# Notebook: a minibinder against a CheW-like domain protein

The target is a CheW-like domain-containing protein from a Chloroflexota bacterium.

Target sequence: METETEHFVEAPPILEAPPEPETPRSTGVLVEIVMDSFRVRGELFAPGVPRRLVDILNVNDMTYYTMNSGTLDDPLNPEAETKAFDVIQLDRSGILFAITRGEVHKPDPFEVVRKKPVPSIVVLPGYEATGYLHLMPEADPKLVPIVSDHHFVPFTNVIVTADKGRAQVWREPLLIVNMARALFYGKPTGESI

Starting binder, 81 residues: MSRFPLLDYESLEEMRRDNRQAYEFFGDEADTARDLFAAQAELMGVELDLERRPGESDDEYVDRLEEEGFRKFTEAARRAA

A model of the two together, with the target as the first chain:
Amino acid sequence: METETEHFVEAPPILEAPPEPETPRSTGVLVEIVMDSFRVRGELFAPGVPRRLVDILNVNDMTYYTMNSGTLDDPLNPEAETKAFDVIQLDRSGILFAITRGEVHKPDPFEVVRKKPVPSIVVLPGYEATGYLHLMPEADPKLVPIVSDHHFVPFTNVIVTADKGRAQVWREPLLIVNMARALFYGKPTGESI
Amino acid sequence: MSRFPLLDYESLEEMRRDNRQAYEFFGDEADTARDLFAAQAELMGVELDLERRPGESDDEYVDRLEEEGFRKFTEAARRAA
Repeated sequence: METETEHFVEAPPILEAPPEPETPRSTGVLVEIVMDSFRVRGELFAPGVPRRLVDILNVNDMTYYTMNSGTLDDPLNPEAETKAFDVIQLDRSGILFAITRGEVHKPDPFEVVRKKPVPSIVVLPGYEATGYLHLMPEADPKLVPIVSDHHFVPFTNVIVTADKGRAQVWREPLLIVNMARALFYGKPTGESI
Repeated sequence: MSRFPLLDYESLEEMRRDNRQAYEFFGDEADTARDLFAAQAELMGVELDLERRPGESDDEYVDRLEEEGFRKFTEAARRAA
């Protein structure tokens, strides 16, 4: 920021009216984001109006996200060291799934496309998730990974199984799953339950 | 070994708590509930009364679907075990 030298250059301030302090803006979303071998927790920066996490993640021209005051840990080993960072940048394509831990914004009612819940099993690196994927009404469940225009899909009433040395099973009422990272997708039939 | 989510709740209260997060996320409680319970009922081959009754409010409709669904899905799961 320091442009340079002392006072040969007039202080710049009038031409640039930064509207507000440099303190972190409250436009962020409190999240947990799970990657192949670690989890980050913190506030995901999202410029513009507040949006649901799924809507933020599905902006296709974003490749990295910034998180402020975040932590990195191992979601499957609470004894491992938690590391704290003032800023974290995350590769969007490395996300397996994400969870909103703060306020959940409602969709814009004028832009809502009704989604249909589909019973689904999704296997990600190190995780198996079973629940209801919410897909476009016209989507063919037999083509879910291929026909999705948005890689991040709401997944509700989820049971997650992780097996990284020890199997762990827990519930998440709502996950945003990255279908681009899915190793396996299956729509169960009634006969195998 | 995988159990499907609506079969796996130990109590109606637990189911309602989780379902509320989906309802809030999608912003249309009655339609979201109808769609979730219809999907589960179809998967299990169970009949549910998905039709809104005359004079039934959104809250009453959702409560009824949750109560009927929890009971019928739990009963169906016990038979399969």

Every structure and effect described here was computed with a structural model rather than measured; the effects are likely, but remain unverified.

## The N-terminal loop and the middle of helix 2

Round 1 made R3F + D31G in the starting design. The pair ranked higher and became the best design so far, so F3 and G31 were carried forward. In the loop, R3 had only brushed the target's T130 and I159, while F3 lay against its I121 and P188. On helix 2, D31 had formed a salt bridge with the target's R114, and G31 gave that up. An aromatic ring probably suits this greasy patch better than a charge, though the two edits were not separated.

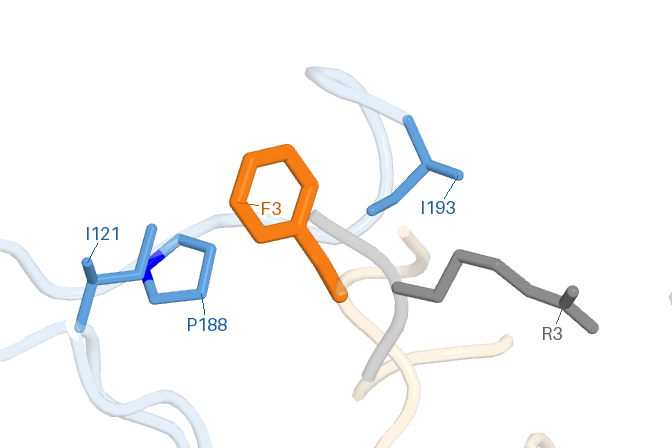
Close-up of R3F with the target's I121, P188 and I193; the old side chain is gray, the new one orange and the target's residues blue. The close-ups each come from a single predicted structure, whose polar contacts are dashed; a bond that most other predictions lack is treated as absent in the text.

Round 2 made Y9Q + L36W, which is predicted to leave binding about unchanged, so neither edit was kept. Y9, at the end of the loop, had hydrogen-bonded to the target's N157 and R171; Q9 held neither. On helix 2, W36 kept L36's contacts with the target's P117 and Y132 and added a hydrogen bond to N157. The gain at one position may have offset the loss at the other.

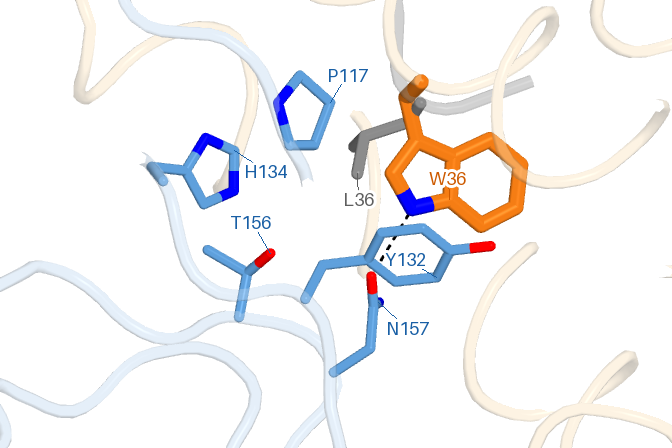
Close-up of L36W with the target's P117, Y132, H134, T156 and N157.

Round 3 made Y9W + L36A in the best design so far. This version is less likely to bind, by the model, and was dropped. W9 still lay against the target's R171 but lost the hydrogen bonds to N157 and R171. A36 kept P117 and lost Y132, as might be expected of a much smaller side chain. The pair does not show which loss mattered more.

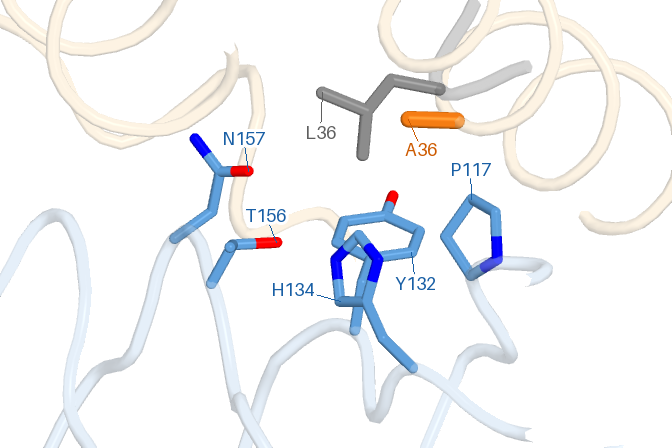
Close-up of L36A with the target's P117, Y132, H134, T156 and N157.

## Helix 1 and the loop leading into it

Round 4 made Q21N + F25N, both on helix 1, and is predicted to destabilize the complex; the best design so far stood. N21 kept its contact with the target's P173. F25 had been buried among the target's R52, V54, V104, P154, L174 and I176, and of these N25 packed only against L174. Its backbone hydrogen bond to R52 survived. A small polar side chain is probably a poor filler for so greasy a site.

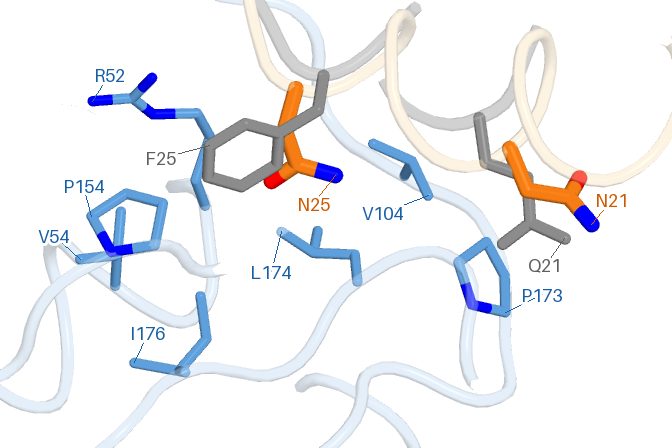
Close-up of F25N and Q21N with the target's R52, V54, V104, P154, P173, L174 and I176.

Round 5 made P5Q + D35G, one edit in the loop and one on helix 2. It ranked lower and was not kept. P5 had packed against the target's G131 and Y132; Q5 had a backbone hydrogen bond to R171 instead. D35 had paired with the target's R114 and rested on P117, whereas G35 only grazed P117. Losing a negative charge that faced an arginine is a likely part of the cost.

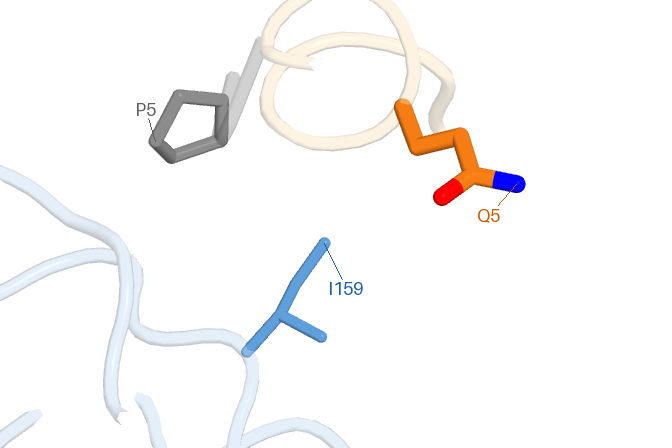
Close-up of P5Q with the target's I159, the old binder laid onto the new pose.

Round 6 made M1N + D8A + Y9Q, all in the loop. The model ranked the trio lower, and the best design so far was unchanged. N1 lost M1's packing against the target's I159. A8 touched I159 and R171 but lost the backbone hydrogen bond to R171, and Q9 again gave up both of Y9's hydrogen bonds. The binder's D18 gained a salt bridge with R171, yet its R17 also moved close to that residue, where like charges would be expected to repel.

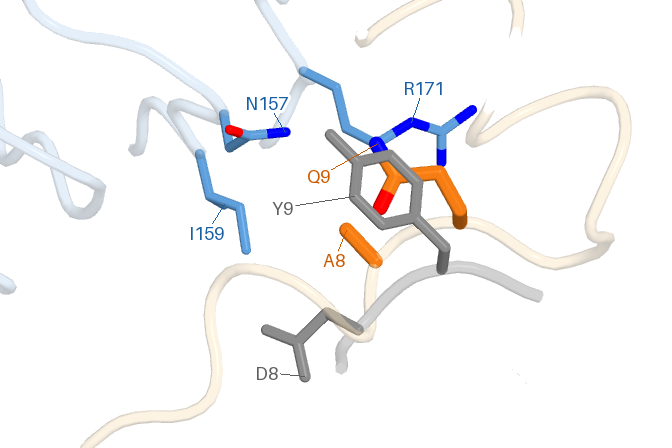
Close-up of D8A and Y9Q with the target's N157, I159 and R171.

Round 7 made D18M + Q40V, on helices 1 and 2. It is less likely to bind, by the model, and neither edit went forward. M18 kept the target's P173 and added contact with R171. V40 still packed against the target's Y132, but both of Q40's hydrogen bonds to it were gone. Valine's side chain cannot hydrogen-bond, which may explain part of the drop.

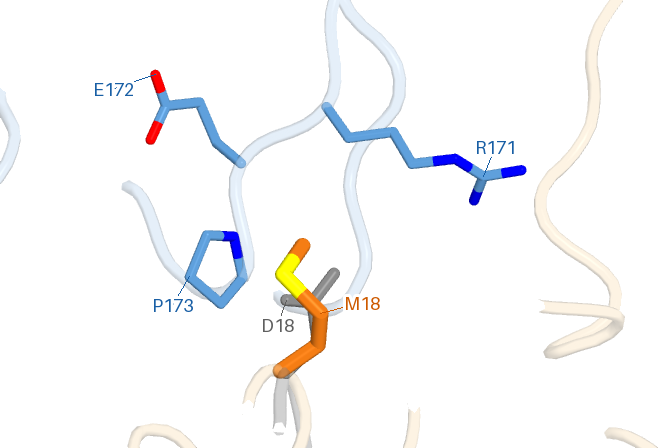
Close-up of D18M with the target's R171, E172 and P173.

Round 8 made Y9F + D18G and is predicted to destabilize the complex, so the best design so far remained in place. F9 lost every steady contact with the target, and G18 came only loosely near N157 and P173. Phenylalanine lacks tyrosine's hydroxyl, so it could not have kept the side-chain hydrogen bonds to N157 and R171.

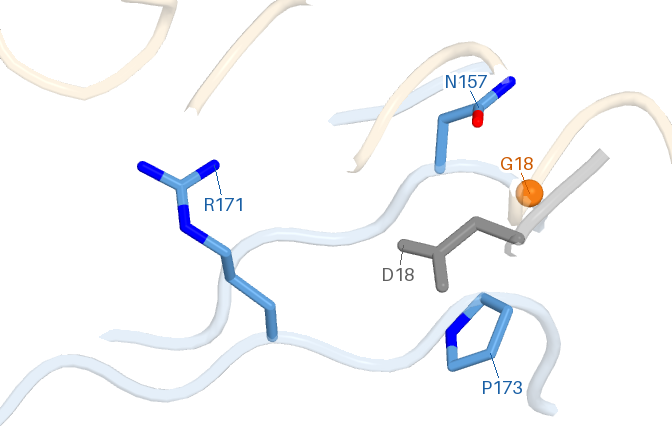
Close-up of D18G with the target's N157, R171 and P173.

Round 9 made Y9Q + F26N + L43N and ranked far lower; all three edits were dropped. On helix 1, F26 had packed against the target's H134 and P154, and N26 replaced this with one hydrogen bond to H134. Near the end of helix 2, L43 had covered P119 and T189, which N43 did not. Q9 also lost its contacts. Replacing two greasy side chains with polar ones probably contributed, but the shares cannot be divided.

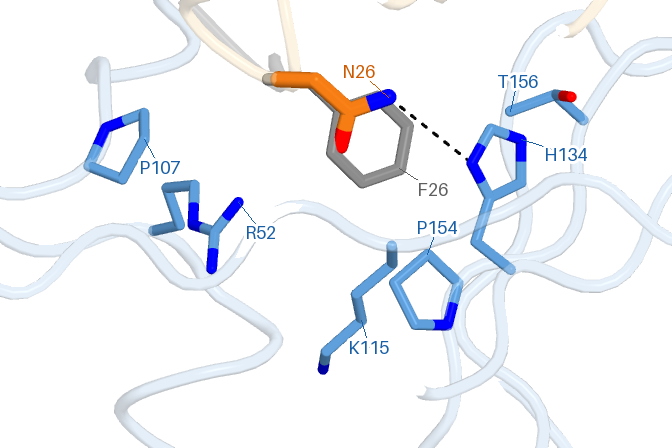
Close-up of F26N with the target's R52, P107, K115, H134, P154 and T156.

## Positions 3 and 25, and the flanks of both helices

Round 10 made F3R + F25Y. It ranked lower, leaving the best design so far as it was. Y25 kept all of F25's contacts, and its side chain added a hydrogen bond to the backbone of the target's V54. R3 lost the packing against I121 and P188. The visible loss is therefore at position 3, but the pair leaves the cause open.

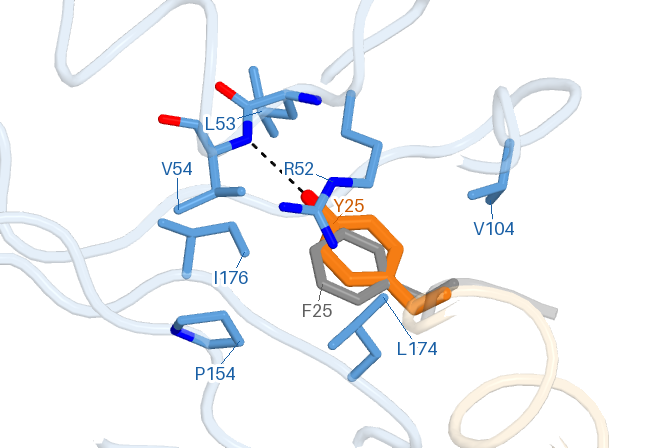
Close-up of F25Y with the target's R52, L53, V54, V104, P154, L174 and I176.

Round 11 made F25D + Q40Y and is predicted to destabilize the complex strongly; neither edit was kept. D25 formed a salt bridge with the target's R52 but packed only against L174, giving up V54, V104, P154 and I176. Y40 hydrogen-bonded to N157 rather than Y132. A charge at position 25 is probably costly where most of the neighbors are greasy.

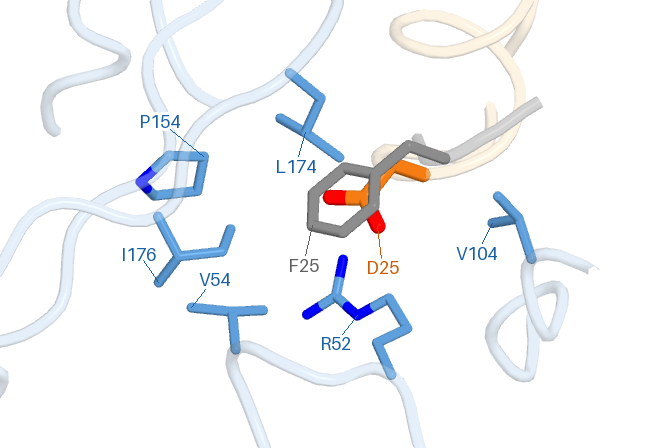
Close-up of F25D with the target's R52, V54, V104, P154, L174 and I176.

Round 12 made D8A + D18L + A39V. The trio is much less likely to bind, by the model, and the best design so far held. A8 kept the backbone hydrogen bond to the target's R171 but lost I159. L18 touched both R171 and P173, and V39 added P119 to A39's contact with Y132. Q40 lost its backbone hydrogen bond to Y132. These modest changes do not explain so large a drop.

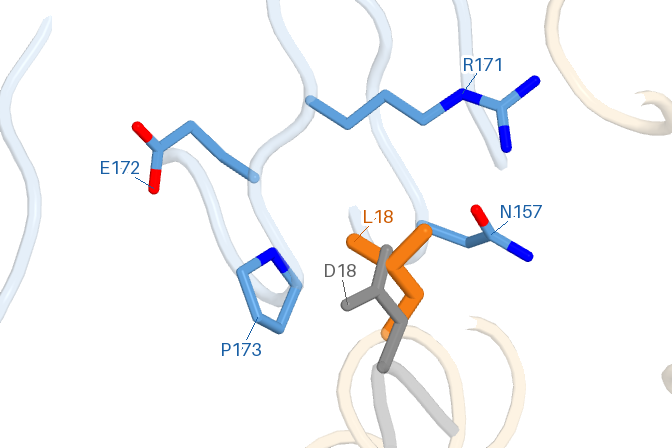
Close-up of D18L with the target's N157, R171, E172 and P173.

## The far end of helix 2

Round 13 made P5V + D18E + L43K and ranked far lower, so nothing was carried forward. V5 lost P5's contacts with the target's G131 and Y132, while E18 stayed against P173. K43 came near P119, P188, G190 and E191 without settling firmly on any of them. Lysine's charge is probably a poor substitute for leucine's greasy surface here, though three edits came together.

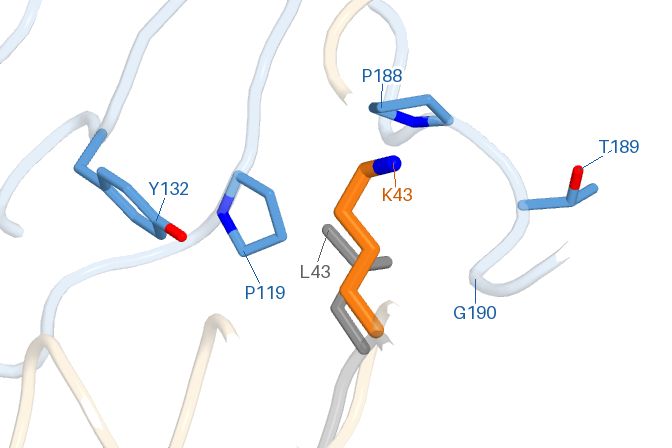
Close-up of L43K with the target's P119, Y132, P188, T189 and G190.

Round 14 made D35Y + A39Y, both on helix 2. The complex is predicted to be strongly destabilized, and both edits were dropped. Y35 lay against the target's R114 and P117 but could not keep D35's salt bridge with R114. Y39 reached K116, P117 and P119 and lost Y132. As with D35G, the missing negative charge is a plausible cost; the effect of the bulk at position 39 cannot be separated from it.

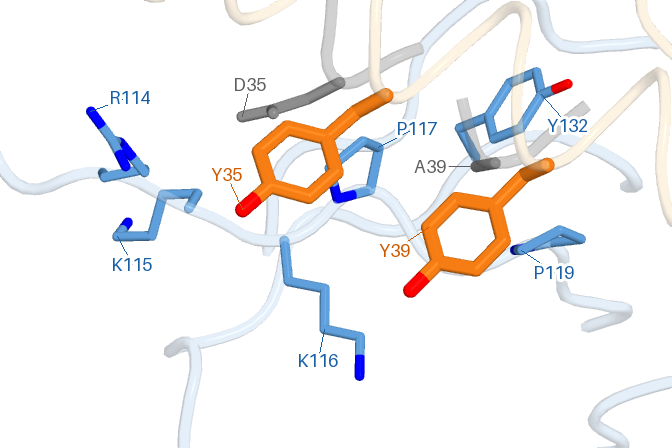
Close-up of D35Y and A39Y with the target's R114, K115, K116, P117, P119 and Y132.

Round 15 made D8E + N19Q + L43Y, which ranked lower and left the best design so far unchanged. E8 kept the backbone hydrogen bond to the target's R171 but lost I159, and Q19 kept N19's hydrogen bond to N157. Y43 exchanged P119 for P188 and G190, stayed on T189, and gained a backbone-to-backbone hydrogen bond with E191. With so much retained or gained, the contacts do not account for the result.

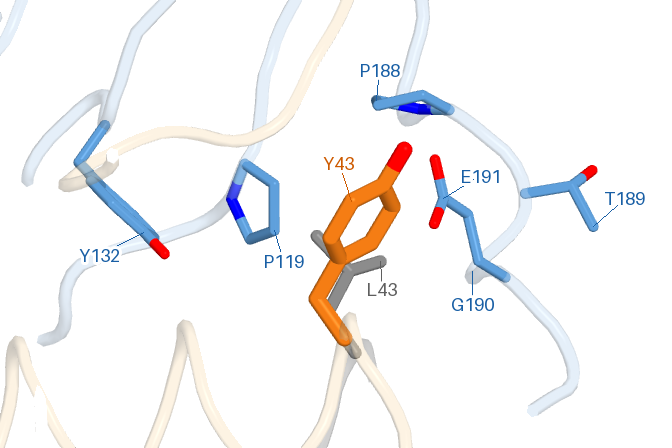
Close-up of L43Y with the target's P119, Y132, P188, T189, G190 and E191.

Round 16 made F25M + L43A + R78E and is less likely to bind, by the model; none of the edits was kept. M25 held the target's R52, V54, P154 and L174 but lost V104 and I176. A43 had no steady contact. Position 78, on helix 3, touched nothing before or after. Less greasy surface at positions 25 and 43 is the likeliest reason.

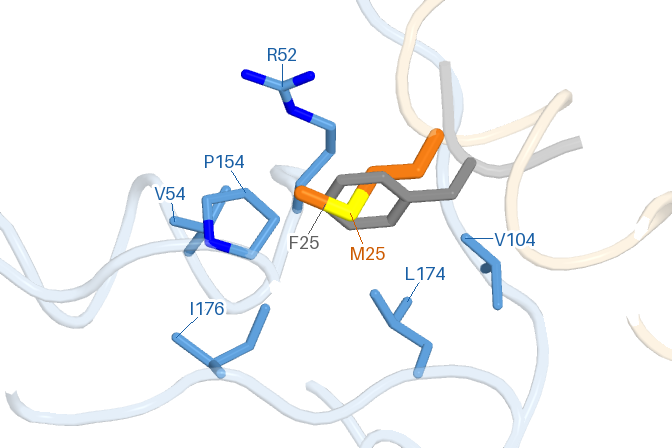
Close-up of F25M with the target's R52, V54, V104, P154, L174 and I176.

## The loop and the two contact helices

Round 17 made F4L + F25Y + L36H. It is predicted to stabilize the complex and became the best design so far, so L4, Y25 and H36 were carried forward. L4 kept F4's contact with the target's I193 and added T130 and P188. Y25 lost P154, but its side chain hydrogen-bonded to the backbone of L53 and V54. H36 kept P117 and Y132, added T156, and hydrogen-bonded to H134 and T156. Polar groups that bond while the greasy contacts mostly remain may explain the gain, but no edit was isolated.

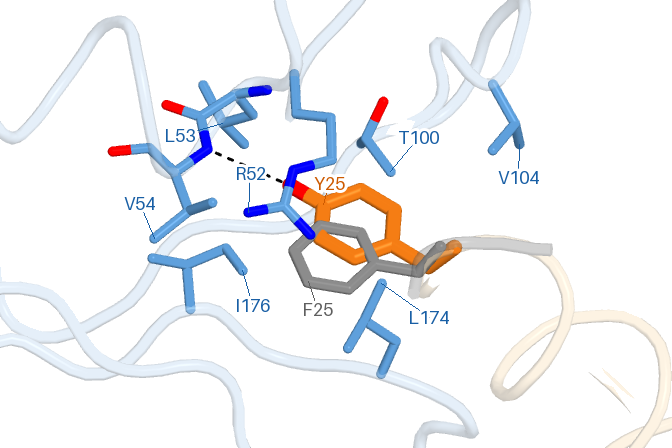
Close-up of F25Y with the target's R52, L53, V54, T100, V104, L174 and I176.

Round 18 made F3R + Q40E in that design and ranked about level with it, so neither edit was adopted. R3 lost F3's contact with the target's I193. E40 kept a hydrogen bond to Y132 and added one from its backbone, but no longer packed against that ring. Gains and losses may roughly cancel.

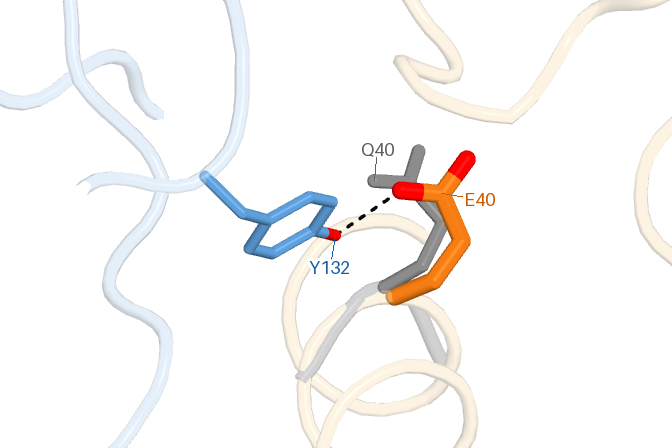
Close-up of Q40E with the target's Y132.

The best design overall is therefore the one from round 17, carrying R3F, D31G, F4L, F25Y and L36H. It is predicted to bind far better than the starting design.

Final binder: MSFLPLLDYESLEEMRRDNRQAYEYFGDEAGTARDHFAAQAELMGVELDLERRPGESDDEYVDRLEEEGFRKFTEAARRAA

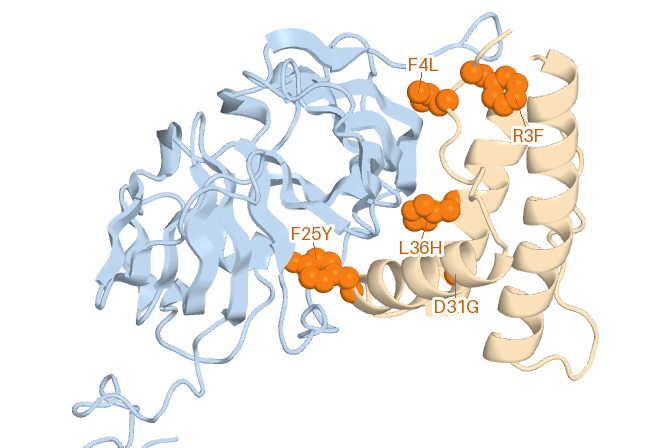
The whole final complex, with the target pale blue, the binder pale orange, and the side chains that differ from the start shown as orange spheres.

## What this target wants from a binder

The predictions favor a large aromatic side chain at position 25, set among the target's R52, V54, V104, L174 and I176. Asparagine, aspartate and methionine there all came in lower-ranked rounds. Tyrosine is in the best design but also appeared in one lower-ranked pair, so its advantage over phenylalanine is unproven.

Position 36 favors a side chain large enough to cover the target's P117 and Y132, ideally one that can also hydrogen-bond. Histidine is in the best design, tryptophan came in a neutral round, and alanine in a worse one.

Y9 is best left alone: glutamine, tryptophan and phenylalanine never came with a gain, and all lost its hydrogen bonds to N157 and R171. L43 also looks worth keeping, since asparagine, lysine, alanine and tyrosine all accompanied losses. F26 and P5 have thinner evidence pointing the same way.

An acid at position 35 suits the target's R114 and K116. That is not a rule for every acid near R114, because D31G was part of an improvement. Larger residues at position 39 and any change tried at D18 are best avoided, though those edits always came with others and the contacts at D18 explain little. Greasy residues at positions 3 and 4 fit the patch around P188 and I193, but the need at position 3 is uncertain, since arginine there came in one worse round and one neutral one.